The target was a bacterial virulence factor domain-containing protein.

Target sequence: MKLTSIYWRDIPAQVVGKQGRQRCKQELEPRFQQAIDRAAMRAGRGSSAAYLEDWRRETELLEGDLEQLVRERARALERRFPPAELERVVKAGGRAGASAR

Starting nanobody, numbered sequentially along the chain: QVQLVESGGGVVQPGRSLRLSCAASGFTFSDYFMGWYRQAPGKQRELVARIDVDSSWKNYADSVKGRFTISRDNSKNTMYLQMNSLKPEDTAVYYCAAFAIDINGEIVMHWGQGTQVTVSS

The predicted pose of the binder on its target:
């Protein structure tokens, strides 16, 4: 199956899984889209063209239950960004930076 | 077919109010974040306000904060923008927009054709 994580810059928004003709998606908690909107405005990326340019995807091939893997990945992404970390990334314009150096 | 139809634009004097409406059809309205964008002559289209799927969260550009109020009625498939204390700098074409990530993981942004707001003495 294909598992795709969808980000605006470094802020995650949604996970989508595909297996044959089956598709499953999981939106993250509303605070993530709210954070994306705040980050875009802070970074001067509030124009429609600029906002759309910064969406990106990370796709991986996995084996397992489609819905379980999608839900588990979405929850893992949410746990990686507790409120304090998400706020820091928002203030950095949606960039996690070199924090993992 | 997806349609977003704006109404309520017009010519007004500074300090007056207008209320814009956006009627939506052809998609599941309650699944979409909604927003108002505007484009002044010679400028890029910019975000004015955005509202989440159930009105639990709203965001405003700093230039309109405290003057404009976004709202939505999911039972009527309609979004609104109440614009108070209008200024000449608010003169623009105002566009309704719908945003979501679809079941295929694609970024979906639907646009209306726009309604003109002109603030002048």
């Amino acid at each position: 199956m294909k598992l795709t994580s969808i980000y605006w810059r470094d802020i995650p928004a949604q996970v989508v899984g595909k297996q044959g003709r089956q598709r499953c998606k999981q939106e993250l908690e509303p605070r993530f889209q709210q954070a994306i909107d705040r980050a875009a405005m802070r970074a001067g990326r509030g124009s429609s063209a600029a906002y759309l340019e910064d969406w990106r995807r990370e796709t991986e091939l996995l084996e397992g239950d489609l819905e379980q893997l999608v839900r588990e990945r979405a929850r893992a992404l949410e746990r990686r960004f507790p409120p304090a970390e998400l706020e820091r990334v928002v203030k950095a314009g949606g960039r996690a930076g070199a924090s993992a150096r | 077919q997806v349609q977003l139809v704006e109404s309520g634009g017009g010519v007004v004097q500074p300090g007056r109010s207008l209320r814009l409406s956006c009627a939506a059809s052809g998609f599941t309205f309650s699944d979409y974040f909604m927003g108002w964008y505007r484009q002044a002559p010679g400028k890029q289209r910019e975000l004015v306000a955005r509202i989440d799927v159930d009105s639990s969260w709203k965001n405003y550009a700093d230039s309109v904060k405290g003057r404009f109020t976004i709202s939505r009625d999911n039972s009527k498939n309609t979004m609104y923008l109440q614009m108070n204390s209008l200024k000449p700098e608010d003169t623009a074409v105002y566009y309704c927009a719908a945003f979501a990530i679809d079941i295929n993981g694609e970024i979906v942004m639907h646009w209306g054709q726009g309604t003109q707001v002109t603030v002048s003495s």

Every structure, and every verdict on whether binding rose, fell or held, was computed rather than measured.

## Candidate 1

The binder's tryptophan 57 was changed to tyrosine, isoleucine 101 to leucine and isoleucine 107 to valine. Trp57 had rested against target Gln34 and Asp37, Ile101 against target Ile6, Gln14 and Trp55, and Ile107 against that same Trp55. This binder was predicted to be a far weaker hit than the starting design. It could not be placed reliably on the target, so no contact explained the loss.

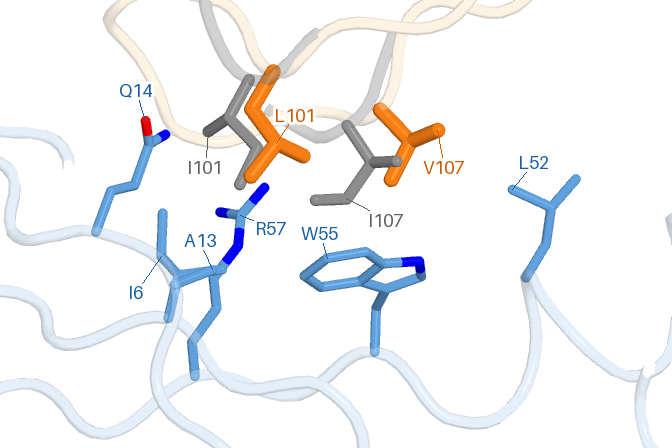
Isoleucine 101 to leucine and isoleucine 107 to valine near target Ile6, Gln14 and Trp55, with old side chains gray, new ones orange and target residues blue. Here and below, any dashes link polar atoms that lie close in one sampled model; the discussion ignores those that don't recur across predictions.

## Candidate 2

In the binder's CDR3 loop, alanine 100 went to threonine, and isoleucines 103 and 107 to valine. Ala100 had lacked a steady contact, while Ile103 had touched target Arg23 and Lys25, and Ile107 target Trp55. Once these substitutions were made, the modelled interaction was severely undermined. No dependable binding position emerged to show why, and the starting design remained the current lead.

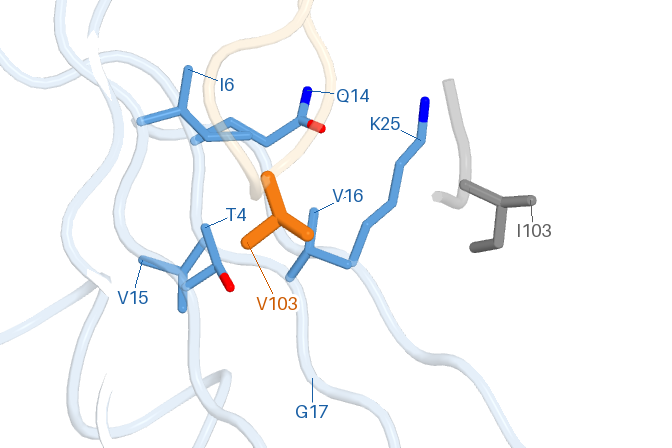
Isoleucine 103 to valine, overlaid on the earlier pose near target Val16 and Lys25.

## Candidate 3

In CDR1, phenylalanine 33, which had leaned on target Gln33, was changed to tryptophan. The variant was predicted to bind far better and became the current lead. Trp33 reached target Gln33, Gln34 and Asp37, and binder Met109 gained contact with target Tyr51. The larger ring probably covered this helical surface more fully.

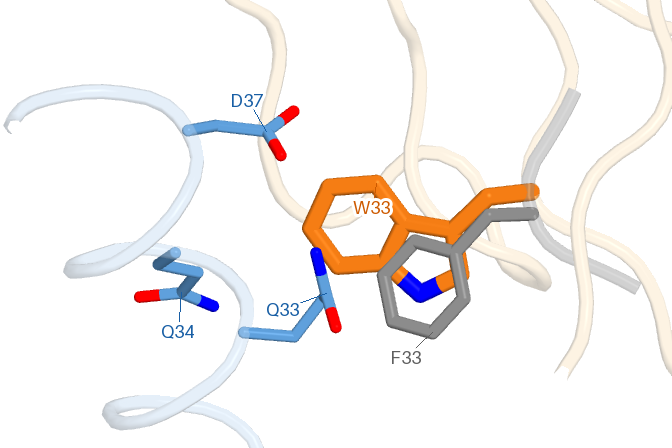
Phenylalanine 33 to tryptophan beside target Gln33, Gln34 and Asp37.

## Candidate 4

Binder tryptophan 33, spanning target Gln33, Gln34 and Asp37, was then changed to tyrosine. The computed binding verdict was unfavorable, and tryptophan stayed. Tyr33 touched only target Gln33, and some packing elsewhere was lost. Like phenylalanine, tyrosine seemed too small to span the patch.

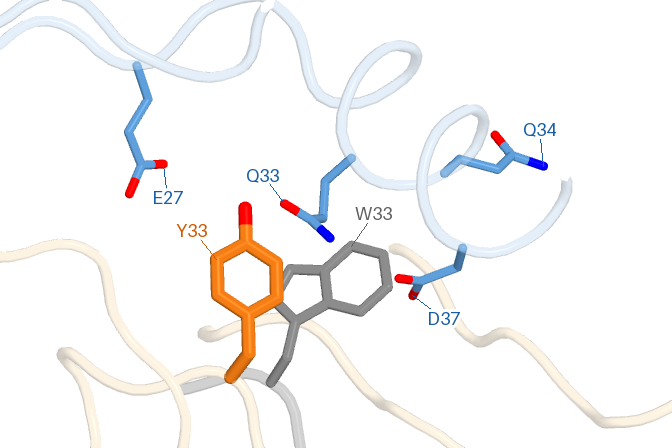
Tryptophan 33 to tyrosine beside target Gln33, Gln34 and Asp37.

## Candidate 5

In CDR2, valine 53, which had no steady target partner, was changed to lysine. This pushed predicted binding upward, and the variant became the current lead. Lys53 formed a salt bridge with target Glu27, and binder Phe99 gained contact with target Gln33. The long, positive side chain apparently reached a charge that valine could not use.

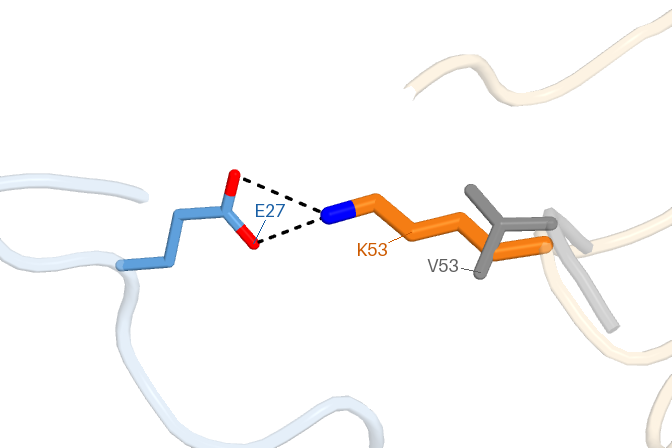
Valine 53 to lysine beside target Glu27.

## Candidate 6

In CDR3, isoleucine 101 was changed to methionine. It had packed against target Gln14 and Trp55, with backbone hydrogen bonds to Gln14 and Lys25. The result was a far weaker predicted hit than the current lead. Met101 added contacts with target Ile6 and Ala13 but lost the Gln14 hydrogen bond. Branched isoleucine may have held the backbone against the target's strands better than flexible methionine.

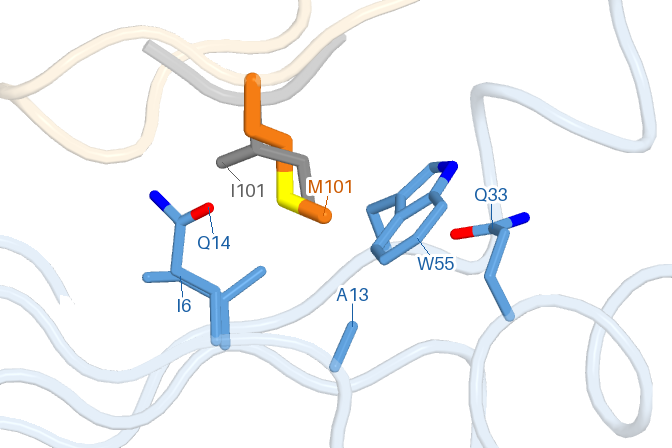
Isoleucine 101 to methionine among target Ile6, Ala13, Gln14 and Trp55.

## Candidate 7

Binder asparagine 104, hydrogen-bonded to target Arg23, was changed to glutamate. The modelled interaction was about as strong as in the current lead, which was kept. Glu104 lay against that arginine and formed a salt bridge, perhaps gaining little because water competes for charged groups.

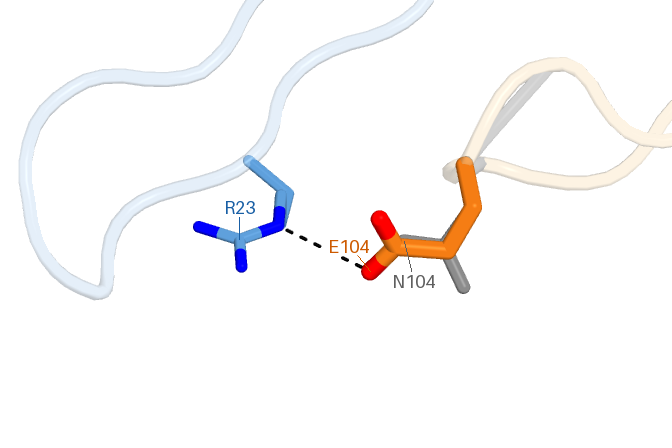
Asparagine 104 to glutamate beside target Arg23.

## Candidate 8

Binder arginine 50 and aspartate 52 both went to alanine, and aspartate 102 to serine. Arg50 had formed a salt bridge with target Asp37 and touched target Tyr51, Asp52 had grazed target Gln34, and Asp102 had made a backbone hydrogen bond to target Gln14. The variant was predicted to bind worse. Ser102 kept the backbone bond, but Ala50 hardly reached target Asp37. The missing salt bridge was a plausible cause, though not tested alone.

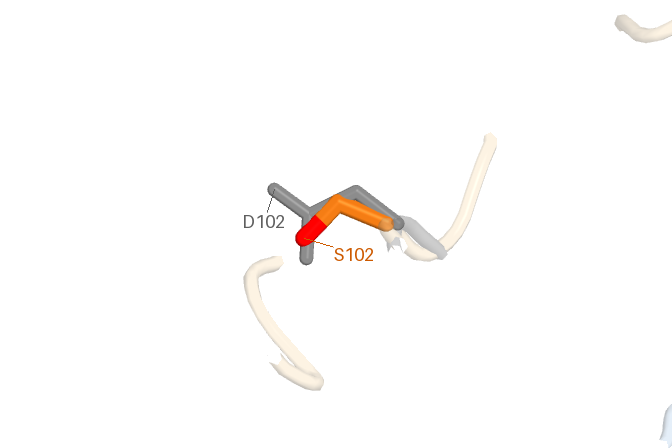
Aspartate 102 to serine, with no target residue near enough to draw.

## Candidate 9

Binder aspartate 52 went to lysine, phenylalanine 99 to methionine and glycine 105 to leucine. Asp52 had grazed target Gln34, Phe99 had rested on target Gln33 and Trp55, and Gly105 had made a backbone hydrogen bond to target Arg57. The computed verdict was strongly unfavorable. Leu105 reached target Thr4 and Val16, and Met99 moved to target Tyr51. The binder shifted, losing framework contacts with target Ser47 and Ser48 and bringing its Lys53 near the like-charged target Lys25. This rearrangement probably outweighed the new packing.

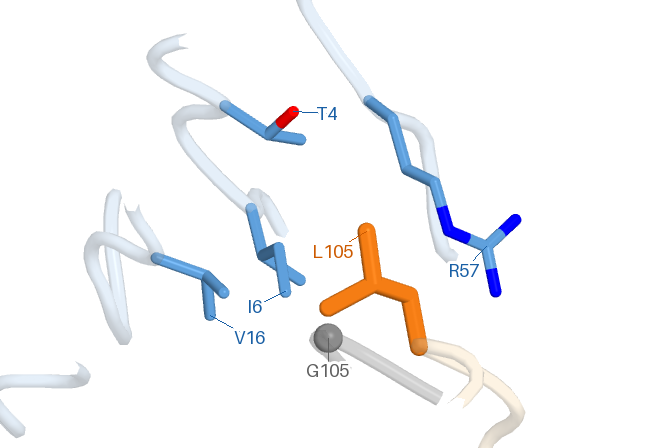
Glycine 105 to leucine near target Thr4, Val16 and Arg57.

## Candidate 10

Binder aspartate 102, with its backbone hydrogen bond to target Gln14, was changed to threonine. Predicted binding essentially did not move, and the current lead stood. The bond survived, as it had with serine, suggesting that it depended little on the side chain. Binder Glu106 lost its salt bridge to target Arg57 without evident net cost.

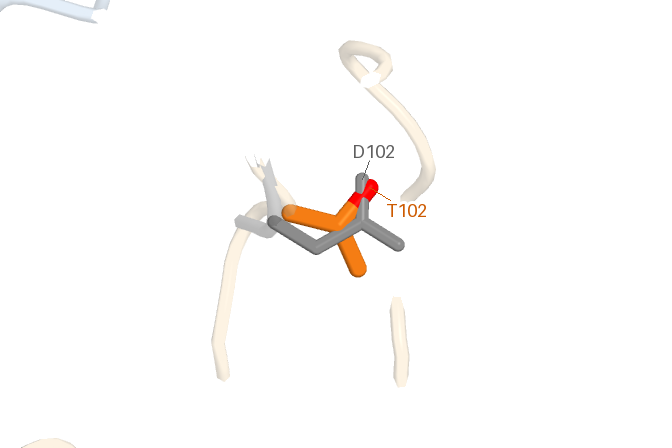
Aspartate 102 to threonine, with no target residue near enough to draw.

## Candidate 11

Binder tryptophan 33 went to tyrosine, isoleucine 103 to serine and isoleucine 107 to valine. On the target, the first had touched Gln33 and Gln34, the second Arg23 and Lys25, and the third Trp55. This binder was modelled as a far weaker hit than the current lead. Tyr33 lost target Gln34 and Ser103 only brushed its neighbors, although Val107 still met target Trp55. Thinner packing in both loops likely contributed.

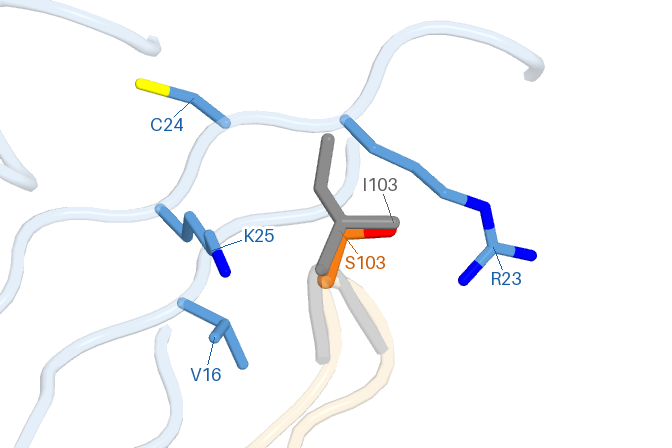
Isoleucine 103 to serine near target Val16, Arg23 and Lys25.

## Candidate 12

Binder tryptophan 33 went to tyrosine, glutamate 106 to glycine and isoleucine 107 to phenylalanine. Trp33 had covered target Gln33 and Gln34, Glu106 had paired with target Arg57, and Ile107 had touched target Trp55. With these substitutions, the predicted interaction was greatly undermined. Phe107 spread across target Ile6, Trp55 and Arg57, but the salt bridge and the contact with target Gln34 disappeared, as did a backbone bond to target Gln14. No single substitution could be blamed.

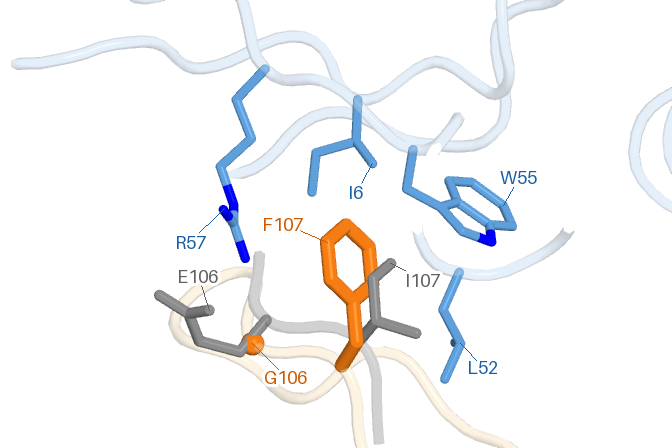
Isoleucine 107 to phenylalanine and glutamate 106 to glycine near target Ile6, Trp55 and Arg57.

## Candidate 13

In CDR3, isoleucine 101 went to histidine, isoleucine 103 to glutamine and glycine 105 to aspartate. Between them, the isoleucines had packed against target Gln14, Trp55, Arg23 and Lys25, while Gly105 had bonded to target Arg57. The variant was predicted to bind far worse. No trustworthy placement emerged, so a poor fit between polar side chains and this surface remained conjecture.

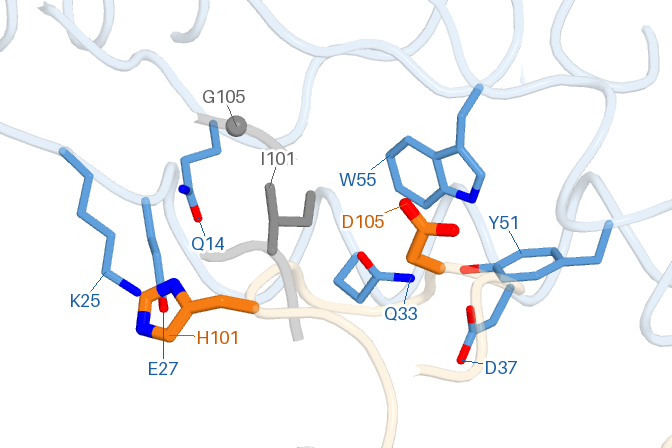
Isoleucine 101 to histidine and glycine 105 to aspartate, overlaid on the earlier pose near target Gln14, Lys25 and Trp55.

## Candidate 14

Binder phenylalanine 99, lying against target Gln33 and Trp55, was changed to valine. The computed binding verdict was sharply unfavorable. Val99 held no lasting contact, and binder Met109 slid from target Tyr51 to Leu52. Valine was probably too short to fill the ring's space.

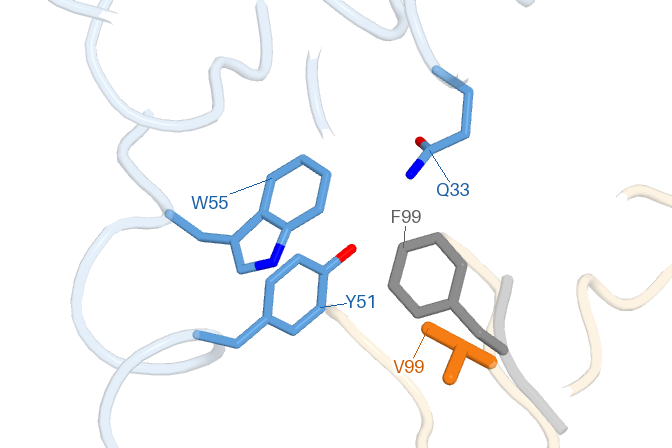
Phenylalanine 99 to valine near target Gln33, Tyr51 and Trp55.

## Candidate 15

In CDR2, asparagine 59, which had skimmed target Asp37, Arg38 and Met41, was changed to arginine. This pushed predicted binding downward. Arg59 pressed against target Arg38 and Met41, and repulsion between the arginines likely outweighed the added packing.

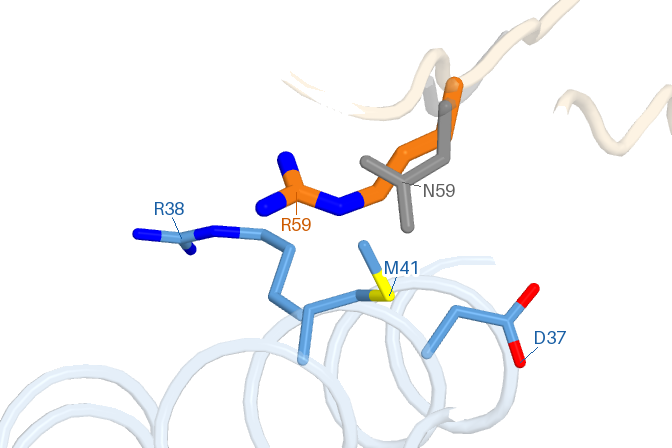
Asparagine 59 to arginine beside target Asp37, Arg38 and Met41.

## Candidate 16

Binder serine 55 went to glycine, alanine 100 to isoleucine and asparagine 104 to aspartate. Only Asn104 had held a steady contact, its hydrogen bond to target Arg23. Once these substitutions were made, the modelled interaction was strengthened, and all three entered the current lead. Asp104 formed a salt bridge with target Arg23 and a backbone hydrogen bond to target Arg57. Ile100 grazed target Lys25, and Gly55 had no steady partner. Since glutamate had made a similar bridge without benefit, aspartate's shorter reach or the other substitutions may have mattered.

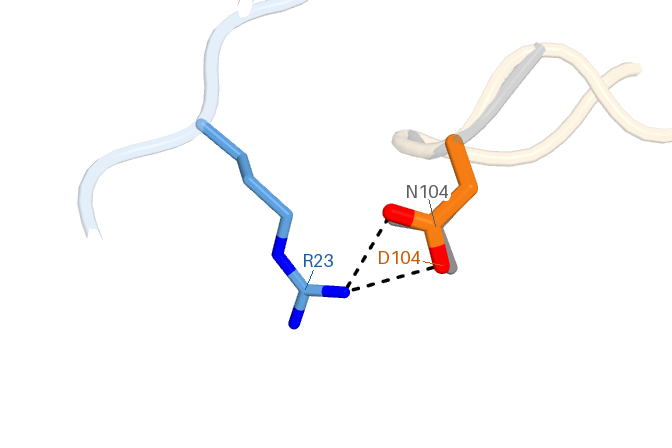
Asparagine 104 to aspartate beside target Arg23.

## Candidate 17

Binder phenylalanine 99, now resting on target Trp55 alone, was changed to tyrosine. The variant was a weaker predicted hit than the current lead. Tyr99 retained that contact and added packing and a hydrogen bond with target Gln33, so the contacts did not explain the decline.

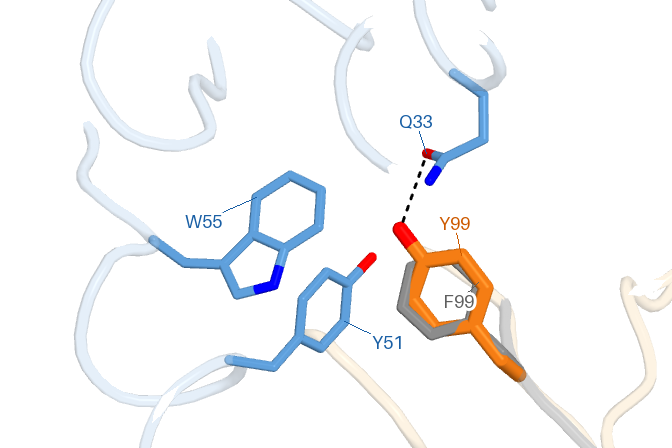
Phenylalanine 99 to tyrosine near target Gln33, Tyr51 and Trp55.

## What the predictions favored

Candidate 16 was best overall, with a confidently modelled interface and far better predicted binding than the start. It carried phenylalanine 33 to tryptophan, valine 53 to lysine, serine 55 to glycine, alanine 100 to isoleucine and asparagine 104 to aspartate.

Final sequence: QVQLVESGGGVVQPGRSLRLSCAASGFTFSDYWMGWYRQAPGKQRELVARIDKDGSWKNYADSVKGRFTISRDNSKNTMYLQMNSLKPEDTAVYYCAAFIIDIDGEIVMHWGQGTQVTVSS

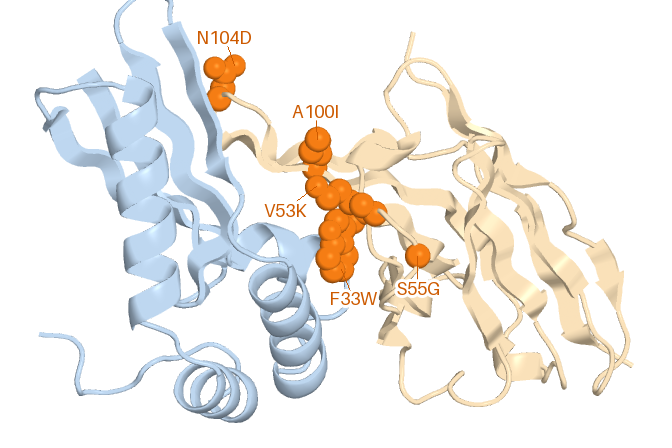
The final complex, with the target pale blue, the binder pale orange and side chains differing from the start as orange spheres.

Against the target's helices, the predictions favored tryptophan at binder position 33, alongside the retained Trp57 and an Arg50 paired with target Asp37. The binder's framework residues Tyr37, Gln44, Arg45, Leu47 and Trp111, never varied, held target Met41 and Gly46 through Ser48.

Against the strands, they favored a positive residue at binder position 53 facing target Glu27, and nonpolar packing from binder Phe99, Ile101, Ile103 and Ile107 over target Trp55, Gln14 and Lys25. The binder's acidic Asp104 and Glu106 met target Arg23 and Arg57, though neither bridge was shown to be essential.

The predictions argued against smaller rings at binder position 33, valine or tyrosine at 99, methionine at 101, and a positive charge beside target Arg38, even where such substitutions added contacts.